Student: The target is the flagellar protein FliJ from Hirschia: MKSLPTLIKLAQRNIDMIAVEIAKSQAHIEELRMKKASGQAKMDVEQAMAEDELDLNMLGSMPAYIARQKWENERIEAKIAEIEQSISHVRERLILAYQEKSKLENLEAKYDFRAKQDLNTKEQAQLDEAALTRRA

The starting nanobody, numbered sequentially like the target, is: QVQLAETGGGLVQPGGARTLSCAASESVSSFLLMGWYRQAPGKPRELVAEIYRGGVLFYGDSLKGRFTISRDNAANTVNLQMNNLAPEDTALYYCNAHSLPLGDLDEYWGQGTQVTVSS

Backbone model:
């Protein structure tokens, strides 16, 4: 059986691994949000240029461009929602991992307290025995 | 008894920003997690954001990246920065904390602070 300090270290490592999983997923969401924002900014600029210059080629292709950008944004939002749903399931795992570590830490504290009490009792008994023998 | 106190609510115009603060009677770093929930009239209470002891963050799905949670150990607060507020963000915002005093998960709530976004 592994010692309590070892089990506590293993419990912490599990927490750290879950935290890394969450951090990677959150970074992916941020990347997707940046991609969406960049595409929207580009579309706004191109729409303003088409309206300002009255370019017949740009005006003729603008509905298809806008439709493609809307489709891409919907795809990005769907992917973000999928990742967010996956992260919500990981939340329960993180809470359970912290609960497990806390239970092990509380058990260790109980054993340390009992061991200190047992040592104090043995020391008192040894001191009492030594005092009786010396007087004898 | 743990006590949580929210501040920073009030009336905000659409597009505005606001920071909510939650002060705790215990060190904010001693909880397993602290966070914010909100409840709009006629809707269930929903998670806005939470921060774990190790710094891991969770955000509610409906926030669209507009909100940020942070822990300020010096001020002993957990803060919610809300940007680009809209009428749908109108709600009573609650501070929440969880602790593990004996391995059991204890939960605490504040009284709430109202945020109202009106045109």
């Amino acid at each position: 059986m592994k010692s309590l300090p070892t089990l506590i270290k293993l419990a912490q490592r599990n927490i750290d691994m879950i935290a890394v999983e969450i951090a990677k997923s959150q970074a992916h969401i941020e990347e997707l949000r940046m991609k969406k924002a960049s595409g929207q900014a580009k579309m706004d600029v191109e729409q303003a240029m088409a309206e300002d210059e009255l370019d017949l080629n740009m005006l003729g292709s603008m509905p298809a461009y806008i439709a493609r950008q809307k489709w891409e944004n919907e795809r990005i939002e769907a992917k973000i929602a999928e990742i967010e749903q996956s992260i919500s399931h990981v939340r329960e795992r993180l809470i359970l991992a912290y609960q497990e570590k806390s239970k092990l830490e509380n058990l260790e504290a109980k054993y340390d307290f009992r061991a200190k009490q047992d040592l104090n009792t043995k020391e008192q008994a040894q001191l009492d025995e030594a005092a009786l023998t010396r007087r004898a | 008894q743990v006590q949580l106190a929210e501040t920073g609510g009030g009336l905000v115009q659409p597009g505005g920003a606001r920071t909510l603060s939650c002060a705790a009677s215990e060190s904010v770093s001693s909880f397993l997690l602290m966070g914010w929930y909100r409840q709009a009239p006629g809707k269930p209470r929903e998670l806005v954001a939470e921060i774990y002891r190790g710094g891991v963050l969770f955000y509610g799905d409906s926030l669209k990246g507009r909100f940020t949670i942070s822990r300020d150990n010096a001020a002993n607060t957990v803060n919610l920065q809300m940007n680009n507020l809209a009428p749908e963000d109108t709600a009573l915002y609650y501070c929440n904390a969880h602790s593990l005093p004996l391995g059991d998960l204890d939960e605490y709530w504040g009284q709430g602070t109202q945020v109202t976004v009106s045109s």

Tutor: All structures and binding changes here are computed predictions, not laboratory measurements.

Student: How does the L33I candidate compare with the starting binder in predicted affinity?

Tutor: It matches it closely, so the substitution is not kept. In the binder's CDR1 loop, Leu33 has no steady target contact, and isoleucine only grazes the target's Ile95.

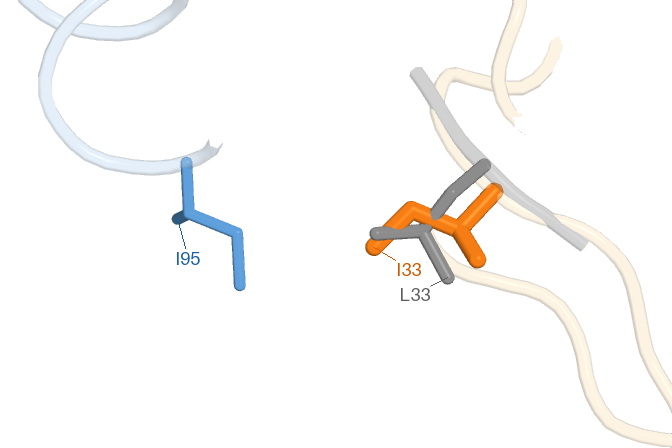
L33I, with the old side chain in gray, the new one in orange and the target's Ile95 in blue. These views use one predicted model apiece and draw its polar contacts as dashes; only those that persist from model to model count as bonds in the text.

Student: With V56P and L102G, is modelled binding tightened or loosened?

Tutor: Greatly loosened, by the look of the prediction. Val56 in CDR2 originally rests against the target's Ala19, Ile22 and Leu94, while the backbone of Leu102 in CDR3 hydrogen-bonds to the target's Asn106. The candidate has no reliable pose. Proline may distort CDR2, but either substitution could be responsible.

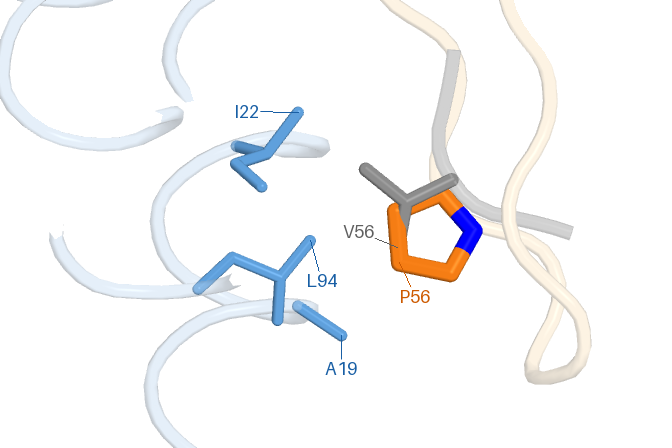
V56P beside the target's Ala19, Ile22 and Leu94.

Student: How do E50N and L100D look for binding?

Tutor: Poor; predicted binding deteriorates. Asparagine removes the charge behind the salt bridge from CDR2's Glu50 to the target's Arg91. Aspartate adds a charge where CDR3's Leu100 packs against the target's Tyr98, Gln99 and Ser102. Either could hurt, and the new contacts are uncertain.

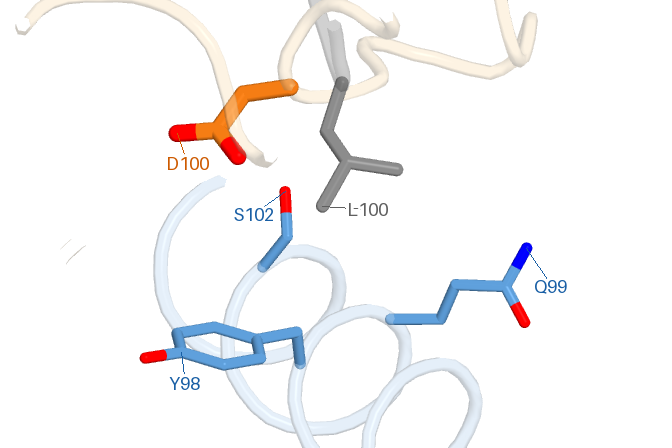
L100D laid onto the earlier pose, with the target's Tyr98, Gln99 and Ser102.

Student: Does L57S give better predicted affinity?

Tutor: No, poorer affinity is expected. Leu57 in CDR2 hydrogen-bonds to the target's Gln26 through its backbone. Serine could do that too, yet the candidate cannot be placed confidently, so the larger side chain may help support the loop.

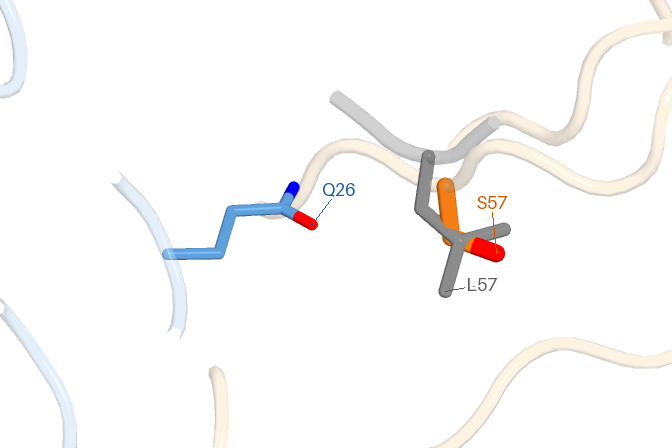
L57S beside the target's Gln26.

Student: Is a candidate with L33I and L57I worth synthesizing for tighter binding?

Tutor: Likely yes: predicted binding improves, making it the best design so far. Ile33 now packs against the target's Ile95, and Ile57 keeps the backbone bond to Gln26. Since L33I alone changes little, L57I seems to matter, by itself or through the pairing. Both carry forward.

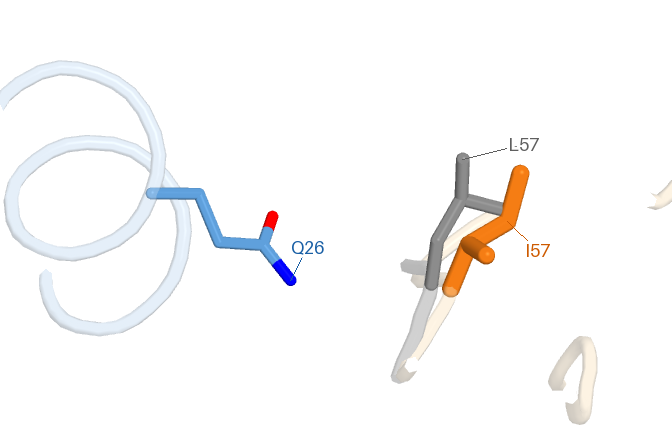
L57I beside the target's Gln26.

Student: How does adding L102G compare with the best design so far?

Tutor: Its predicted affinity falls short. Leu102 only brushes the target's Asn106 in this design. Glycine makes a backbone hydrogen bond there, but the binder's Leu100 loses its packing against the target's Tyr98, which may outweigh the gain.

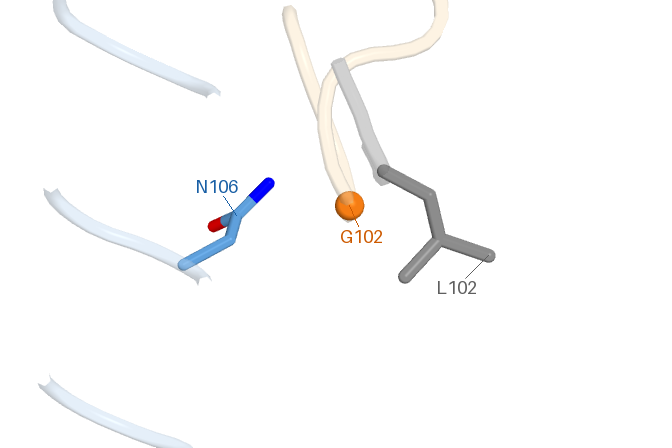
L102G beside the target's Asn106.

Student: Do G54I and G103S tighten or loosen modelled binding?

Tutor: They are predicted to loosen it sharply. The backbone of Gly54 in CDR2 hydrogen-bonds to the target's Tyr98, and Gly103 in CDR3 skims its Gln99, Ser102, Lys103 and Asn106. No dependable pose emerges with both replaced. Side chains might crowd the interface or disfavor backbone shapes that glycine allows.

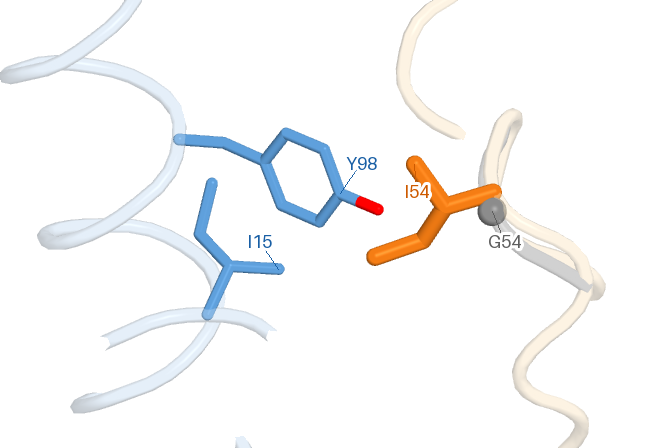
G54I laid onto the earlier pose, with the target's Ile15 and Tyr98.

Student: How do V56I and G103Y look?

Tutor: Poor, with weaker computed binding. Ile56 retains valine's contacts with the target's Ala19, Ile22 and Leu94, whereas Tyr103 keeps only a faint touch on Gln99. That suggests a poorer CDR3 fit, though neither substitution is tested alone.

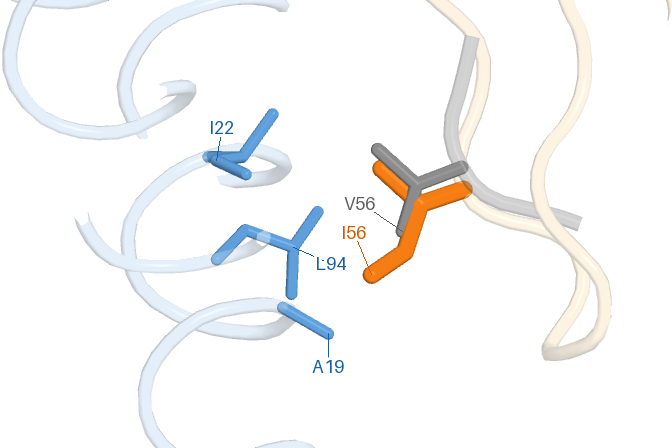
V56I beside the target's Ala19, Ile22 and Leu94.

Student: Do Y52R and L100P give better predicted affinity?

Tutor: No, it is predicted to be far poorer. Tyr52 in CDR2 lies against the target's Leu94, Ile95 and Tyr98, a largely nonpolar patch that may suit charged arginine badly. Proline also removes Leu100's packing side chain and constrains CDR3. Without a trustworthy pose, the cause stays open.

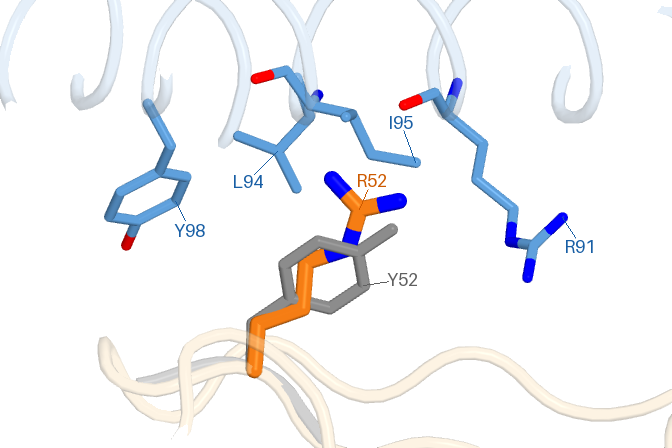
Y52R laid onto the earlier pose, with the target's Arg91, Leu94, Ile95 and Tyr98.

Student: Is E50D with F58N worth synthesizing?

Tutor: No, it is expected to bind far worse. Phe58 in CDR2 packs against the target's Ile22, Ile87, Arg91 and Leu94, a surface that small, polar asparagine is unlikely to cover. Aspartate keeps Glu50's charge but may not reach Arg91. The candidate's placement is too uncertain to check either idea.

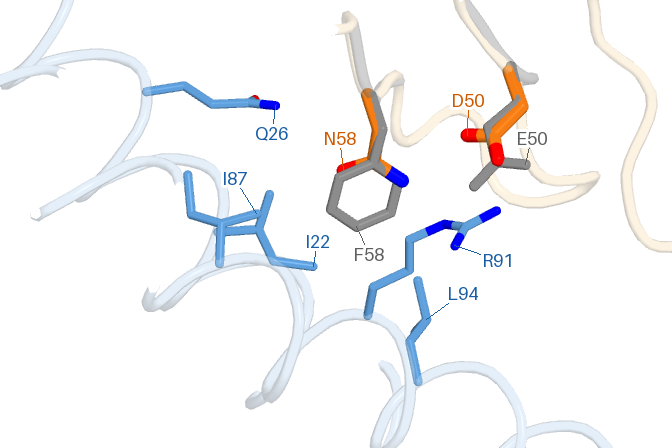
F58N and E50D laid onto the earlier pose, with the target's Ile22, Gln26, Ile87, Arg91 and Leu94.

Student: How does L105T compare with the best design so far?

Tutor: It falls far short in predicted affinity. Leu105 in CDR3 only lightly touches the target's Ile95 and Gln99, yet threonine leaves no convincing pose. Those contacts don't explain so large a loss; perhaps leucine helps shape the loop.

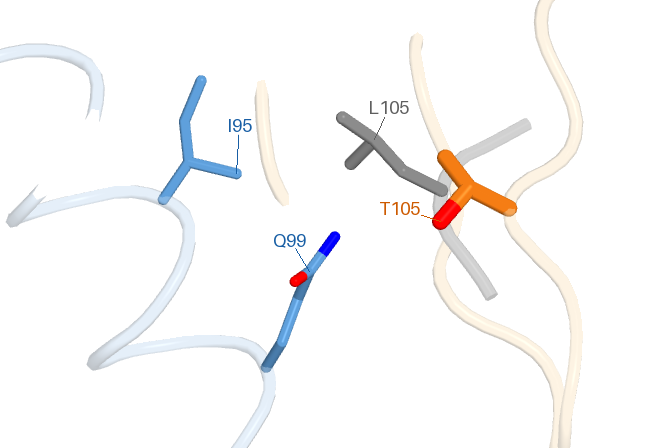
L105T beside the target's Ile95 and Gln99.

Student: With Y52A and G54M, is modelled binding tightened or loosened?

Tutor: Much loosened, the prediction suggests. Alanine strips away most of the side chain facing the target's Leu94, Ile95 and Tyr98, while methionine adds bulk where Gly54 bonds to Tyr98. Both are plausible causes, but the resulting arrangement is unclear.

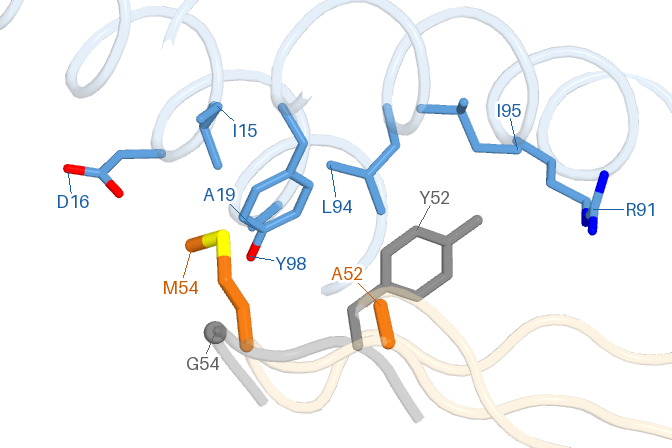
G54M and Y52A, with target residues including Ala19, Leu94, Ile95 and Tyr98.

Student: How does Y52I look for binding?

Tutor: Promising: predicted binding improves, and this becomes the best design so far. Ile52 still packs against the target's Leu94 and Tyr98, though no longer Ile95. The binder's Arg53 gains packing and a backbone hydrogen bond with Tyr98, while Gly54 loses its bond there and Phe58 loses its packing against Leu94. A compact hydrophobic residue may let CDR2 settle more favorably around Tyr98.

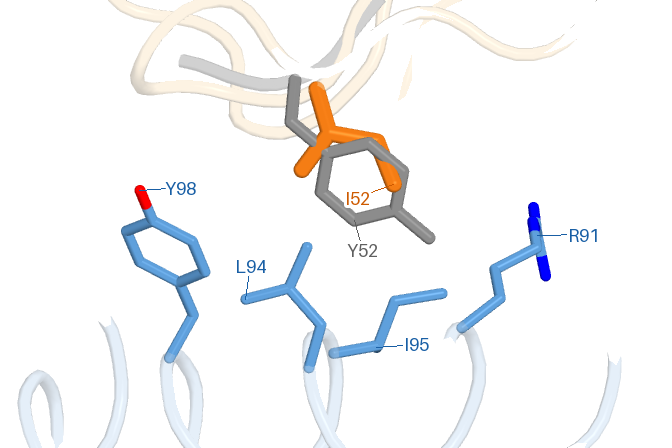
Y52I beside the target's Arg91, Leu94, Ile95 and Tyr98.

Student: Do I33N and G103D give better predicted affinity than that?

Tutor: No, computed affinity is far poorer. Asn33 trades packing against the target's Ile95 for a glancing contact with Arg91. Gly103's backbone now bonds to the target's Gln99, whereas Asp103 has no steady contact. The binder's Leu100 also loses its packing against Tyr98 and Gln99, so both loops seem to suffer.

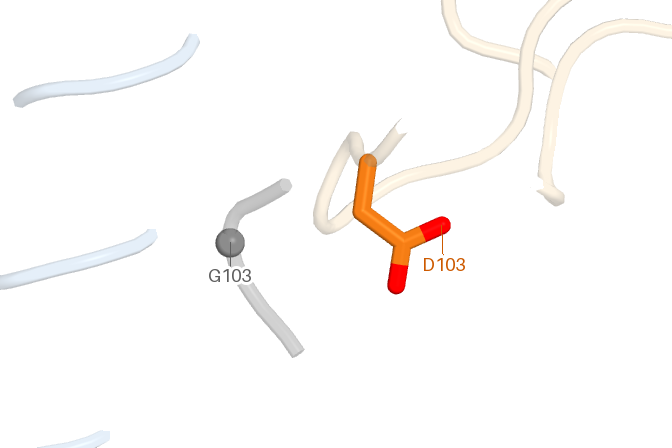
G103D with the old binder laid onto the new pose, and no target residue close enough to draw.

Student: Would G54A with L100M be worth making?

Tutor: No, it is predicted to bind worse. Gly54 now only grazes the target's Tyr98, and alanine adds packing and a backbone hydrogen bond there. Met100 meets the target's Tyr98, Gln99 and Ser102, as leucine does. These contacts don't account for the decline.

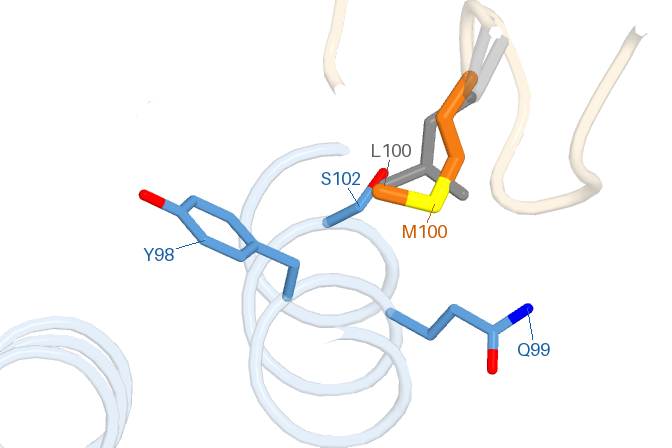
L100M beside the target's Tyr98, Gln99 and Ser102.

Student: How does L100T with L102G compare with the best design so far?

Tutor: It outperforms it in predicted affinity, and both substitutions are kept. Thr100 gives up leucine's packing against the target's Tyr98 and Gln99, but stays against Ser102 and adds a backbone hydrogen bond to it. Gly102 also bonds to that serine through its backbone, replacing a slight touch on Asn106. As L102G alone hurts an earlier design, its effect may depend on its surroundings, with two smaller residues perhaps letting CDR3 approach more closely.

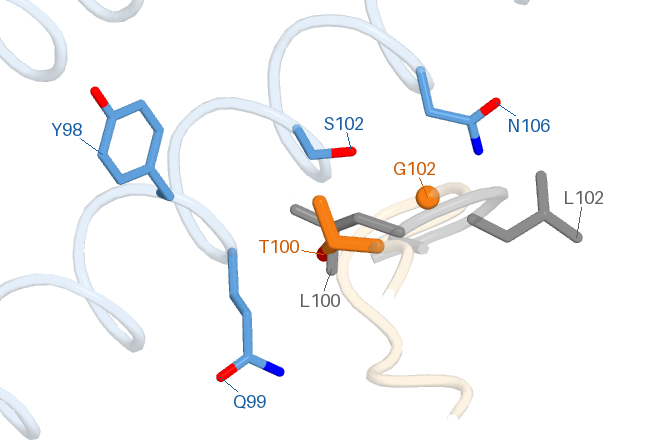
L100T and L102G beside the target's Tyr98, Gln99, Ser102 and Asn106.

Student: Do I33F and T100Q tighten or loosen modelled binding?

Tutor: They are expected to loosen it greatly. Both enlarge residues already touching the target, Ile33 at Ile95 and Thr100 at Ser102. Crowding is plausible, but there is no reliable pose to confirm it.

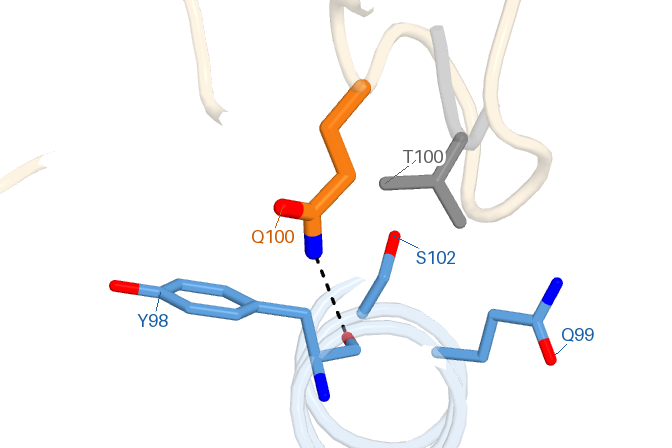
T100Q beside the target's Tyr98, Gln99 and Ser102.

Student: Which design is best overall?

Tutor: The one carrying L33I, Y52I, L57I, L100T and L102G. It is predicted to bind far better than the start, with moderate confidence in its interface: QVQLAETGGGLVQPGGARTLSCAASESVSSFLIMGWYRQAPGKPRELVAEIIRGGVIFYGDSLKGRFTISRDNAANTVNLQMNNLAPEDTALYYCNAHSTPGGDLDEYWGQGTQVTVSS

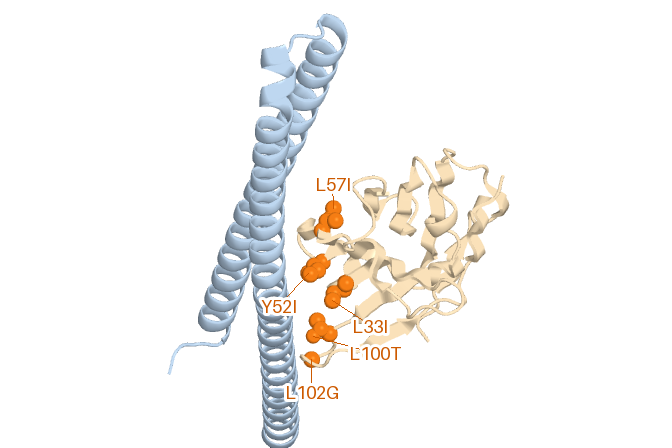
The final complex, with the target pale blue, the binder pale orange and the side chains changed from the start as orange spheres.

Student: What does this target want from a binder?

Tutor: The predictions favor hydrophobic cover for its helices. In CDR1, Leu32 meets the target's Tyr98 and Ile33 its Ile95. In CDR2, compact Ile52 covers the target's Leu94 and Tyr98, Val56 its Ile22 and Leu94, and aromatic Phe58 its Ile22, Ile87 and Arg91. The binder's acidic Glu50 pairs with Arg91, while the backbones of Arg53 and Ile57 bond to the target's Tyr98 and Gln26, respectively.

In CDR3, they favor small residues together: Thr100, Gly102 and Gly103 offer backbone hydrogen bonds to the target's Ser102, and Gly103 also to its Gln99. Hydrophobic Leu105 rests against the target's Ile95.

They disfavor serine at binder position 57, threonine at 105, and Gly102 introduced alone. Less certainly, since these substitutions come in pairs, they argue against replacing Gly54, Gly103, Glu50 or Phe58, putting proline at 56 or 100, arginine or alanine at 52, and asparagine or phenylalanine at 33.